Substitutions in a minibinder against a CinA C-terminal domain-containing protein

The target is a bacterial CinA C-terminal domain-containing protein.

Target sequence: MPFCLYSLLTPVIERAEIMFEKTRPLLVLANEIGAHLKSKKETIAVAESSSGGLISAALLSVPGASLYFLGGGVIYTREARRALLGFSENEVSMRAATEEYAALVAETIRDQLGATWGLGETGASGPTGNSYGDPAGHTAMAAAGPENKSAILETGSDNRESNMLRFAEGTLHLLRSLLNS

Starting binder sequence: QDDDDERTLLAYELVVDDDDADELKEELREDLVELIREYYEENGDETTLILEKDIDDDGDIVFYIIIDVPEDAEEYFDERVREIIEEQREARR

This is the structural model for those sequences.
Amino acid sequence: MPFCLYSLLTPVIERAEIMFEKTRPLLVLANEIGAHLKSKKETIAVAESSSGGLISAALLSVPGASLYFLGGGVIYTREARRALLGFSENEVSMRAATEEYAALVAETIRDQLGATWGLGETGASGPTGNSYGDPAGHTAMAAAGPENKSAILETGSDNRESNMLRFAEGTLHLLRSLLNS
Amino acid sequence: QDDDDERTLLAYELVVDDDDADELKEELREDLVELIREYYEENGDETTLILEKDIDDDGDIVFYIIIDVPEDAEEYFDERVREIIEEQREARR
Repeated sequence: MPFCLYSLLTPVIERAEIMFEKTRPLLVLANEIGAHLKSKKETIAVAESSSGGLISAALLSVPGASLYFLGGGVIYTREARRALLGFSENEVSMRAATEEYAALVAETIRDQLGATWGLGETGASGPTGNSYGDPAGHTAMAAAGPENKSAILETGSDNRESNMLRFAEGTLHLLRSLLNS
Repeated sequence: QDDDDERTLLAYELVVDDDDADELKEELREDLVELIREYYEENGDETTLILEKDIDDDGDIVFYIIIDVPEDAEEYFDERVREIIEEQREARR
């Protein structure tokens, strides 16, 4: 199997630049996403955790959000998994803060609300890591829809409030990259 | 004011063997998290690491490592990330 370690590709850098546009605040991302969803007549549902509701708040801040935003929840505890997502015991017992779990919650909230897109976010905002051994500043993010994508984001920081914002920004960046592709 | 606020992106692509993919991903994450955490502790500057897994046009598993770092730390991070990647390549020979 070839292992091409140092042949960096222009497409990877180009995609990274789309994902990491400097100085774009959370609300600017939400306006761009909202405009795209309105123009395509697409809808979105959100299941977030460590971002604390900031993803949903950003998407709702855009005038006309009722055209695309169907609903969301902060799925912070195992009880919320059962009550808000209707998870089976197998799903309730899954390790959170993984791409697999982020994808599952994104798909679940999308299907419950009949949305075009679902977003999932699950991580550890700090100041301590989670019980699974993930450090503070770790989150897994997923978008589920006509295309699916997931990623891990690490901040290296134990600053809870900063991490919550960065998790929300990362999740919206992930979606925007799919919408622009 | 201070040019130290300027950022740059580093991106790396690794084509990986299916048999080793999950283990390699977790080992890379651990080493890269240690790198960015140490940098934050020493400098107070936050970095953002993104790890993605994809399937390329040929059907091979591909990992993307993307790091948003201070522009004046570009060479430091490039050297350290390449060392981490090379250590993993050597471990799999």

All structures and binding effects described here are inferred by computation, and none has been observed experimentally.

The first variant is L49→H. In the binder's second strand, L49 pairs backbone to backbone with target E154 and also packs against it. The result is a large loss of predicted affinity, and the starting design remains the incumbent, the best design so far. The histidine variant cannot be placed reliably on the target, which suggests that the pairing depends on a nonpolar side chain as well as on the backbone.

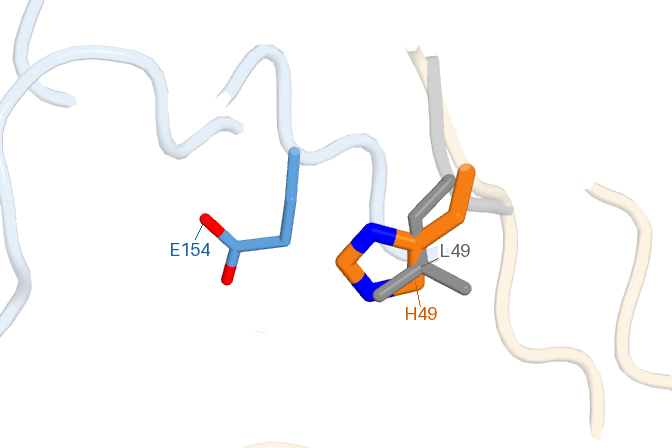
L49→H is overlaid on the incumbent's pose near target E154, with the old side chain in gray, the new one in orange and the target in blue. In every panel, a dashed line is a polar contact in that particular model; only those that persist from model to model count as bonds in the text.

In R29→Q + I50→K, the arginine being replaced forms salt bridges from the binder's first helix to target D134 and E154, while the second-strand isoleucine lies against target M19, F20 and L153. With both substitutions, predicted affinity falls steeply. No dependable binding mode emerges. A charge among hydrophobic neighbors is plausibly costly, but the loss of the salt bridges could also contribute.

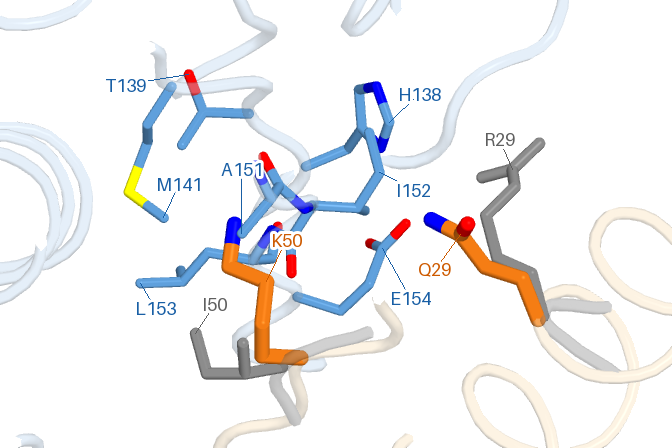
R29→Q + I50→K is overlaid on the incumbent's pose, with target residues including L153 and E154.

R37→Y alters a first-helix residue that only grazes target P135 and G156. Carrying it, the binder is predicted to attach about as firmly as before, and the incumbent is retained. The tyrosine just brushes G156, so in this pose neither side chain seems to contribute much.

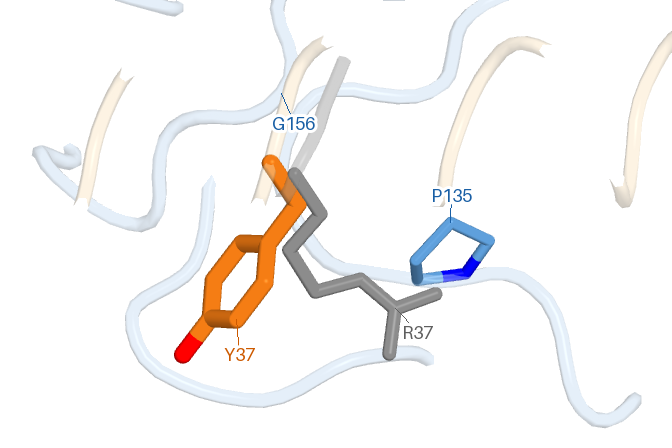
R37→Y is shown beside target P135 and G156.

L51→R changes a second-strand residue whose backbone hydrogen-bonds to that of target I152. If we introduce it, we expect looser binding. The complex has no well-defined arrangement, perhaps because a flexible, charged side chain supports this stretch of paired strand less well than leucine does.

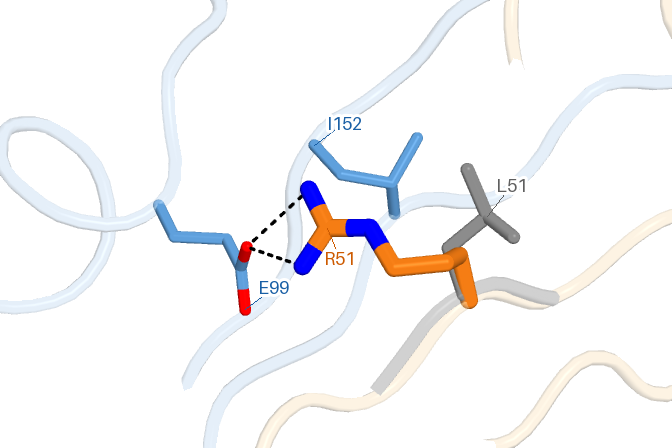
L51→R is shown with target E99 and I152.

R29→K exchanges the arginine that bridges to target D134 and E154 for another basic residue. The target is then predicted to be bound about as well as by the incumbent, which stays in place. The lysine rests against E154 without either salt bridge. Those particular bridges therefore appear dispensable, at least while a long, positive side chain remains near the acidic patch.

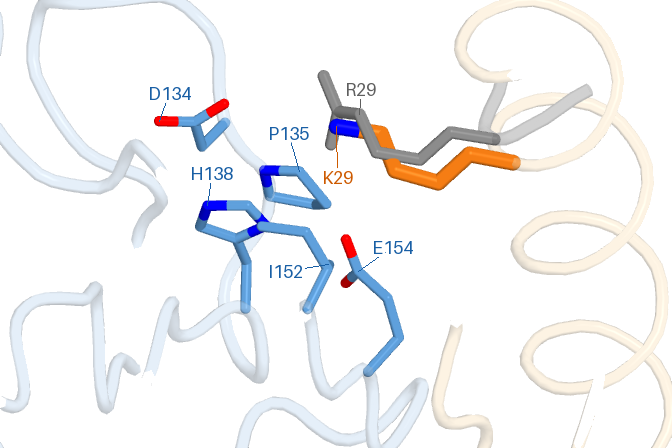
R29→K is shown among target D134, P135, H138, I152 and E154.

L14→F lies in the binder's first strand, where the leucine has no persistent contact with the target. Predicted affinity is at near parity, and the substitution is not kept. The phenylalanine finds no lasting partner either. Binder Y40 gains contact with target G156, to no evident benefit.

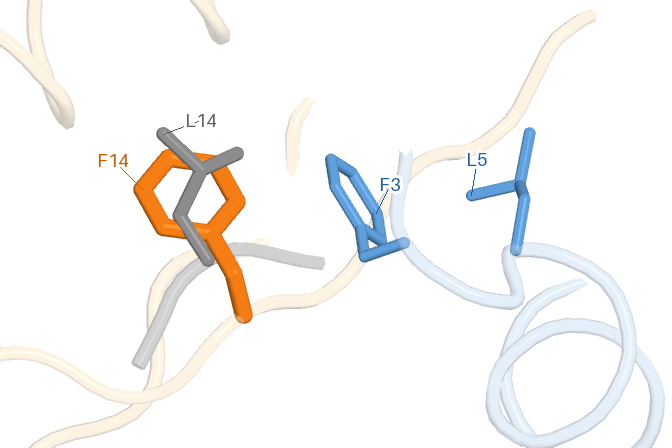
L14→F is shown with target F3 and L5.

T47→V affects the loop leading into the second strand, where the threonine makes a backbone hydrogen bond to target R166. With this substitution, predicted affinity rises, and the variant becomes the incumbent. The valine keeps that bond while the binder shifts on the target. The contacts do not explain the gain, although valine's preference for an extended backbone may help at the entrance to the strand.

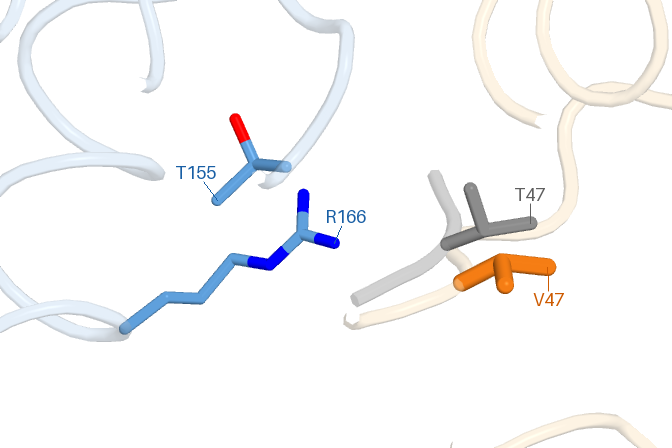
T47→V is shown beside target T155 and R166.

A11→I + E46→D combines a first-strand position that has no regular target contact with a loop position where glutamate hydrogen-bonds to target S162, packs against target R166 and forms a salt bridge with it. Carrying the pair, the binder is expected to attach more firmly, and both substitutions join T47→V in the incumbent. The pose moves again. The aspartate keeps its interactions with R166 but gives up S162, and I11 has no stable partner in this model. The shorter acid may fit better, or isoleucine may stabilize the strand, but their effects cannot be separated.

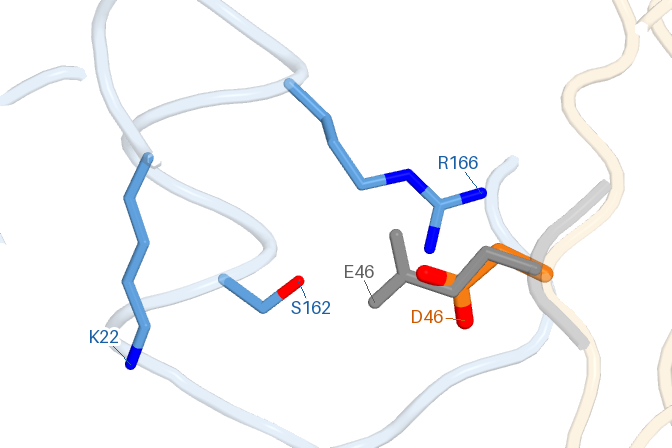
E46→D, one of the two substitutions, is shown with target K22, S162 and R166.

L51→F returns to the leucine that pairs with target I152. If we introduce it, the prediction is for essentially steady binding, so leucine stays. The backbone bond survives a shift in pose. Given the earlier result with arginine, the position seems to accept different large side chains provided they are hydrophobic.

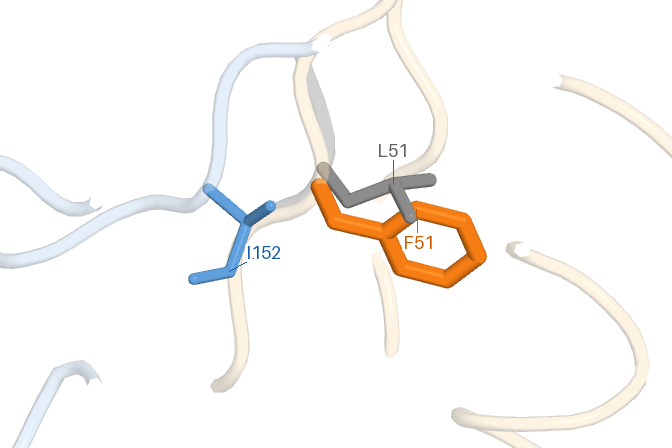
L51→F is shown next to target I152.

R29→Y replaces an arginine that, in the present incumbent, both lies against target E154 and forms a salt bridge with it. Following the substitution, the target is predicted to be bound less well than by the incumbent. The tyrosine packs against target I152 and E154 and hydrogen-bonds to the latter, but the binder moves. Binder Y40 gains contact with target G156 and S157, while binder V47 and T48 lose their hydrogen bonds to target R166 and binder L49 no longer packs against E154. Binder R7 also approaches the like charge of R166. Unlike flexible lysine, the rigid ring may be accommodated only at the expense of contacts elsewhere.

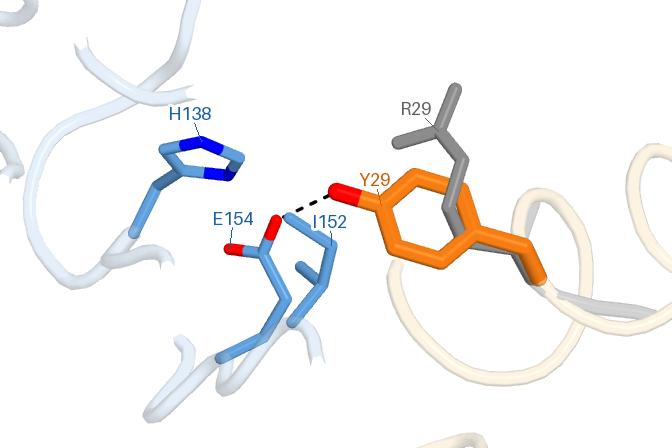
R29→Y is shown with target H138, I152 and E154.

R29→K + L49→N changes two neighbors of target E154, the arginine that bridges to it and the leucine that pairs with its backbone. The outcome is a large predicted loss of affinity, with no credible placement of the binder. Lysine alone was tolerated in the starting design, so asparagine is the likelier cause. This agrees with the effect of histidine, another polar replacement for L49.

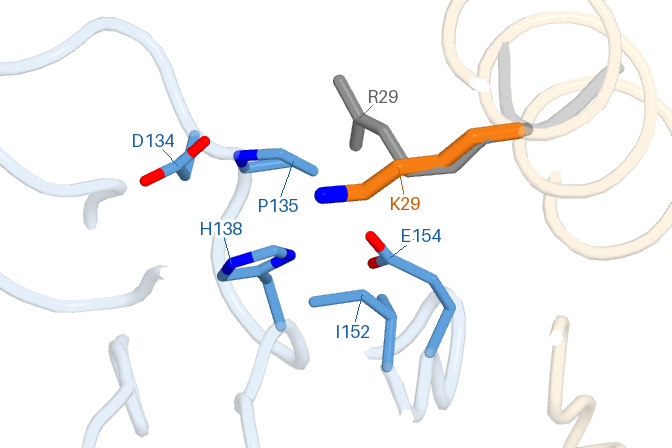
R29→K, one of the two substitutions, is overlaid on the incumbent's pose near target D134 and E154.

R37→Y is now tested in the incumbent carrying A11→I + E46→D + T47→V, where the arginine still makes only glancing contact with target P135 and G156. With it, predicted affinity falls sharply. The tyrosine again just reaches G156, but this time the pose shifts. These slight contacts do not account for the drop. A substitution that is neutral in one background evidently need not be neutral in another.

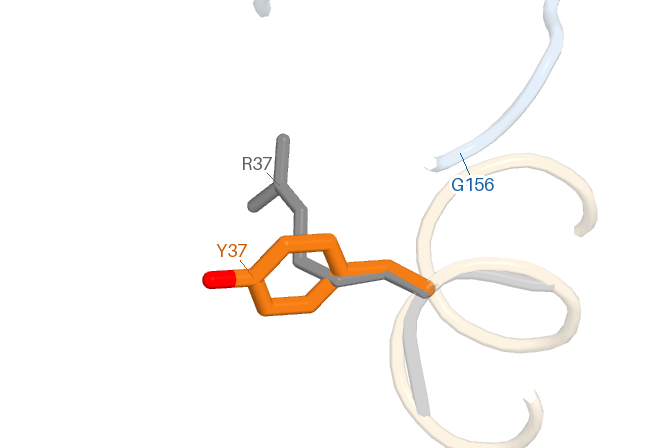
R37→Y is shown beside target G156.

L49→I + I50→S changes adjacent second-strand residues, the first paired with target E154 and the second resting on target L153. Carrying both, the binder is predicted to attach much less firmly, and its position on the target becomes uncertain. Serine removes most of the nonpolar surface available to L153, and isoleucine branches closer to the backbone than leucine does. Either could disturb the pairing.

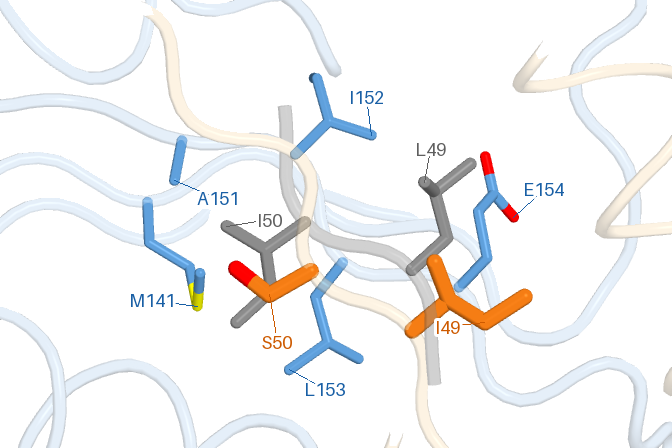
L49→I + I50→S is shown with target residues including I152, L153 and E154.

T48→G removes the side chain of a second-strand threonine that packs against target L153 and hydrogen-bonds to target R166. If we introduce it, we expect far looser binding. No reliable pose is found. Glycine offers L153 almost nothing to pack against and makes the backbone more flexible, which probably weakens the start of the strand.

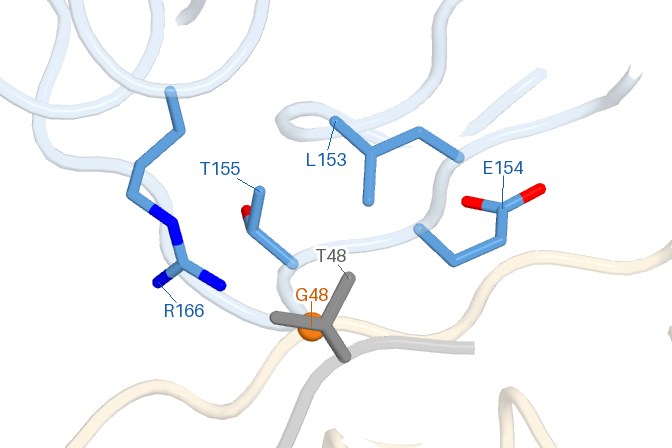
T48→G is shown with target L153, E154, T155 and R166.

L51→S places a small polar residue where leucine pairs with target I152. Following it, the target is predicted to be bound far worse than by the incumbent. The backbone bond persists, but the binder shifts, so that its R29 stops packing against target E154 and its V47 loses the bond to target R166, while its Y40 gains contact with target S157. Taken with arginine and phenylalanine, serine suggests that hydrophobic bulk here helps hold the binder in position.

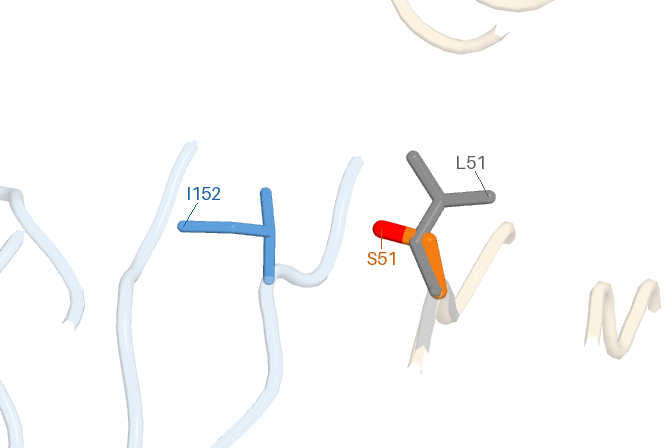
L51→S is shown next to target I152.

T48→V swaps the hydroxyl for a methyl group on the threonine that touches target L153 and hydrogen-bonds to target R166. This brings a gain in predicted affinity, and the variant becomes the incumbent. In a shifted pose, valine packs against both L153 and R166. Binder L9 gains contact with target F20, and binder R7 makes a backbone hydrogen bond to target K22, though it also nears the positive R166. Binder D46 no longer packs against R166, and binder V47 loses its bond to that residue. Together with the glycine result, this implies that a branched, strand-favoring side chain matters more here than the hydrogen bond.

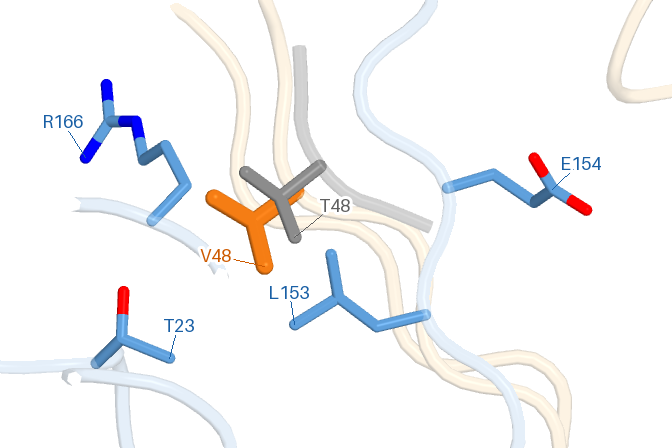
T48→V is shown with target T23, L153, E154 and R166.

E13→T changes a first-strand glutamate that lies against target L9 and hydrogen-bonds to the backbone of target T10. With it, predicted affinity falls a long way, and the incumbent is unchanged. The threonine instead pairs with the backbone of target R15 in an altered pose. Binder R7 loses its bond to target K22, and binder L9 parts from target F20 and K22. The longer glutamate may be needed to keep this stretch of the target aligned with the binder's first strand.

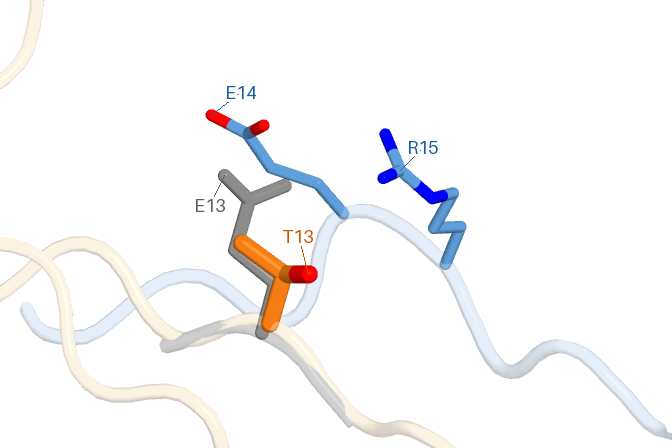
E13→T is shown with target E14 and R15.

The best design overall carries A11→I + E46→D + T47→V + T48→V and is predicted, with a confidently modelled interface, to bind far better than the starting design.

Final binder sequence: QDDDDERTLLIYELVVDDDDADELKEELREDLVELIREYYEENGDDVVLILEKDIDDDGDIVFYIIIDVPEDAEEYFDERVREIIEEQREARR

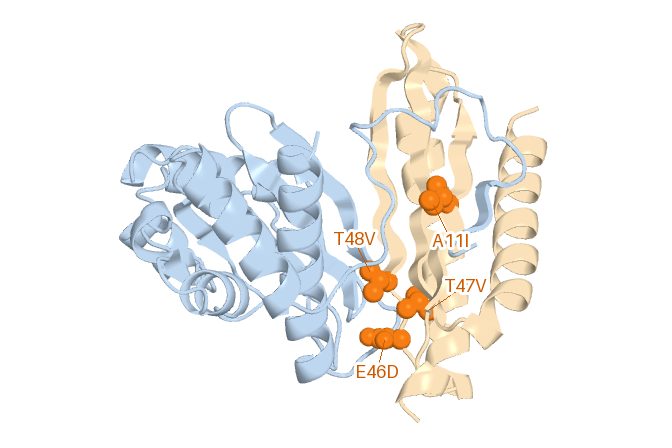
The final complex is shown with the target in pale blue, the binder in pale orange and the substituted side chains as orange spheres.

The predictions favor a binder that lays a hydrophobic strand along target residues 152 to 155. Binder V47, L49 and L51 pair with the backbones of target T155, E154 and I152, respectively, while binder V48 and I50 cover target L153. Valine is preferred to threonine at binder positions 47 and 48, leucine is best retained at 49, and 51 accepts leucine or phenylalanine. Isoleucine is the safest choice at 50, although it was replaced only alongside other substitutions.

Around this strand, the models favor complementary charges, with binder D46 facing target R166, binder E52 facing target K149, binder K25 facing target E99, and a long basic residue at binder position 29 near target E154. Binder L9, I11, Y64 and I66 gather on target F20, and binder V33, I36 and Y40 cover the target's surface at P135 and from E154 to S157. Of these supporting contacts, most were not tested individually. The predictions argue against glycine at binder position 48, polar or charged side chains at 49 to 51, tyrosine at 29 and threonine in place of E13, and against tyrosine at 37 once the neighboring interface has changed.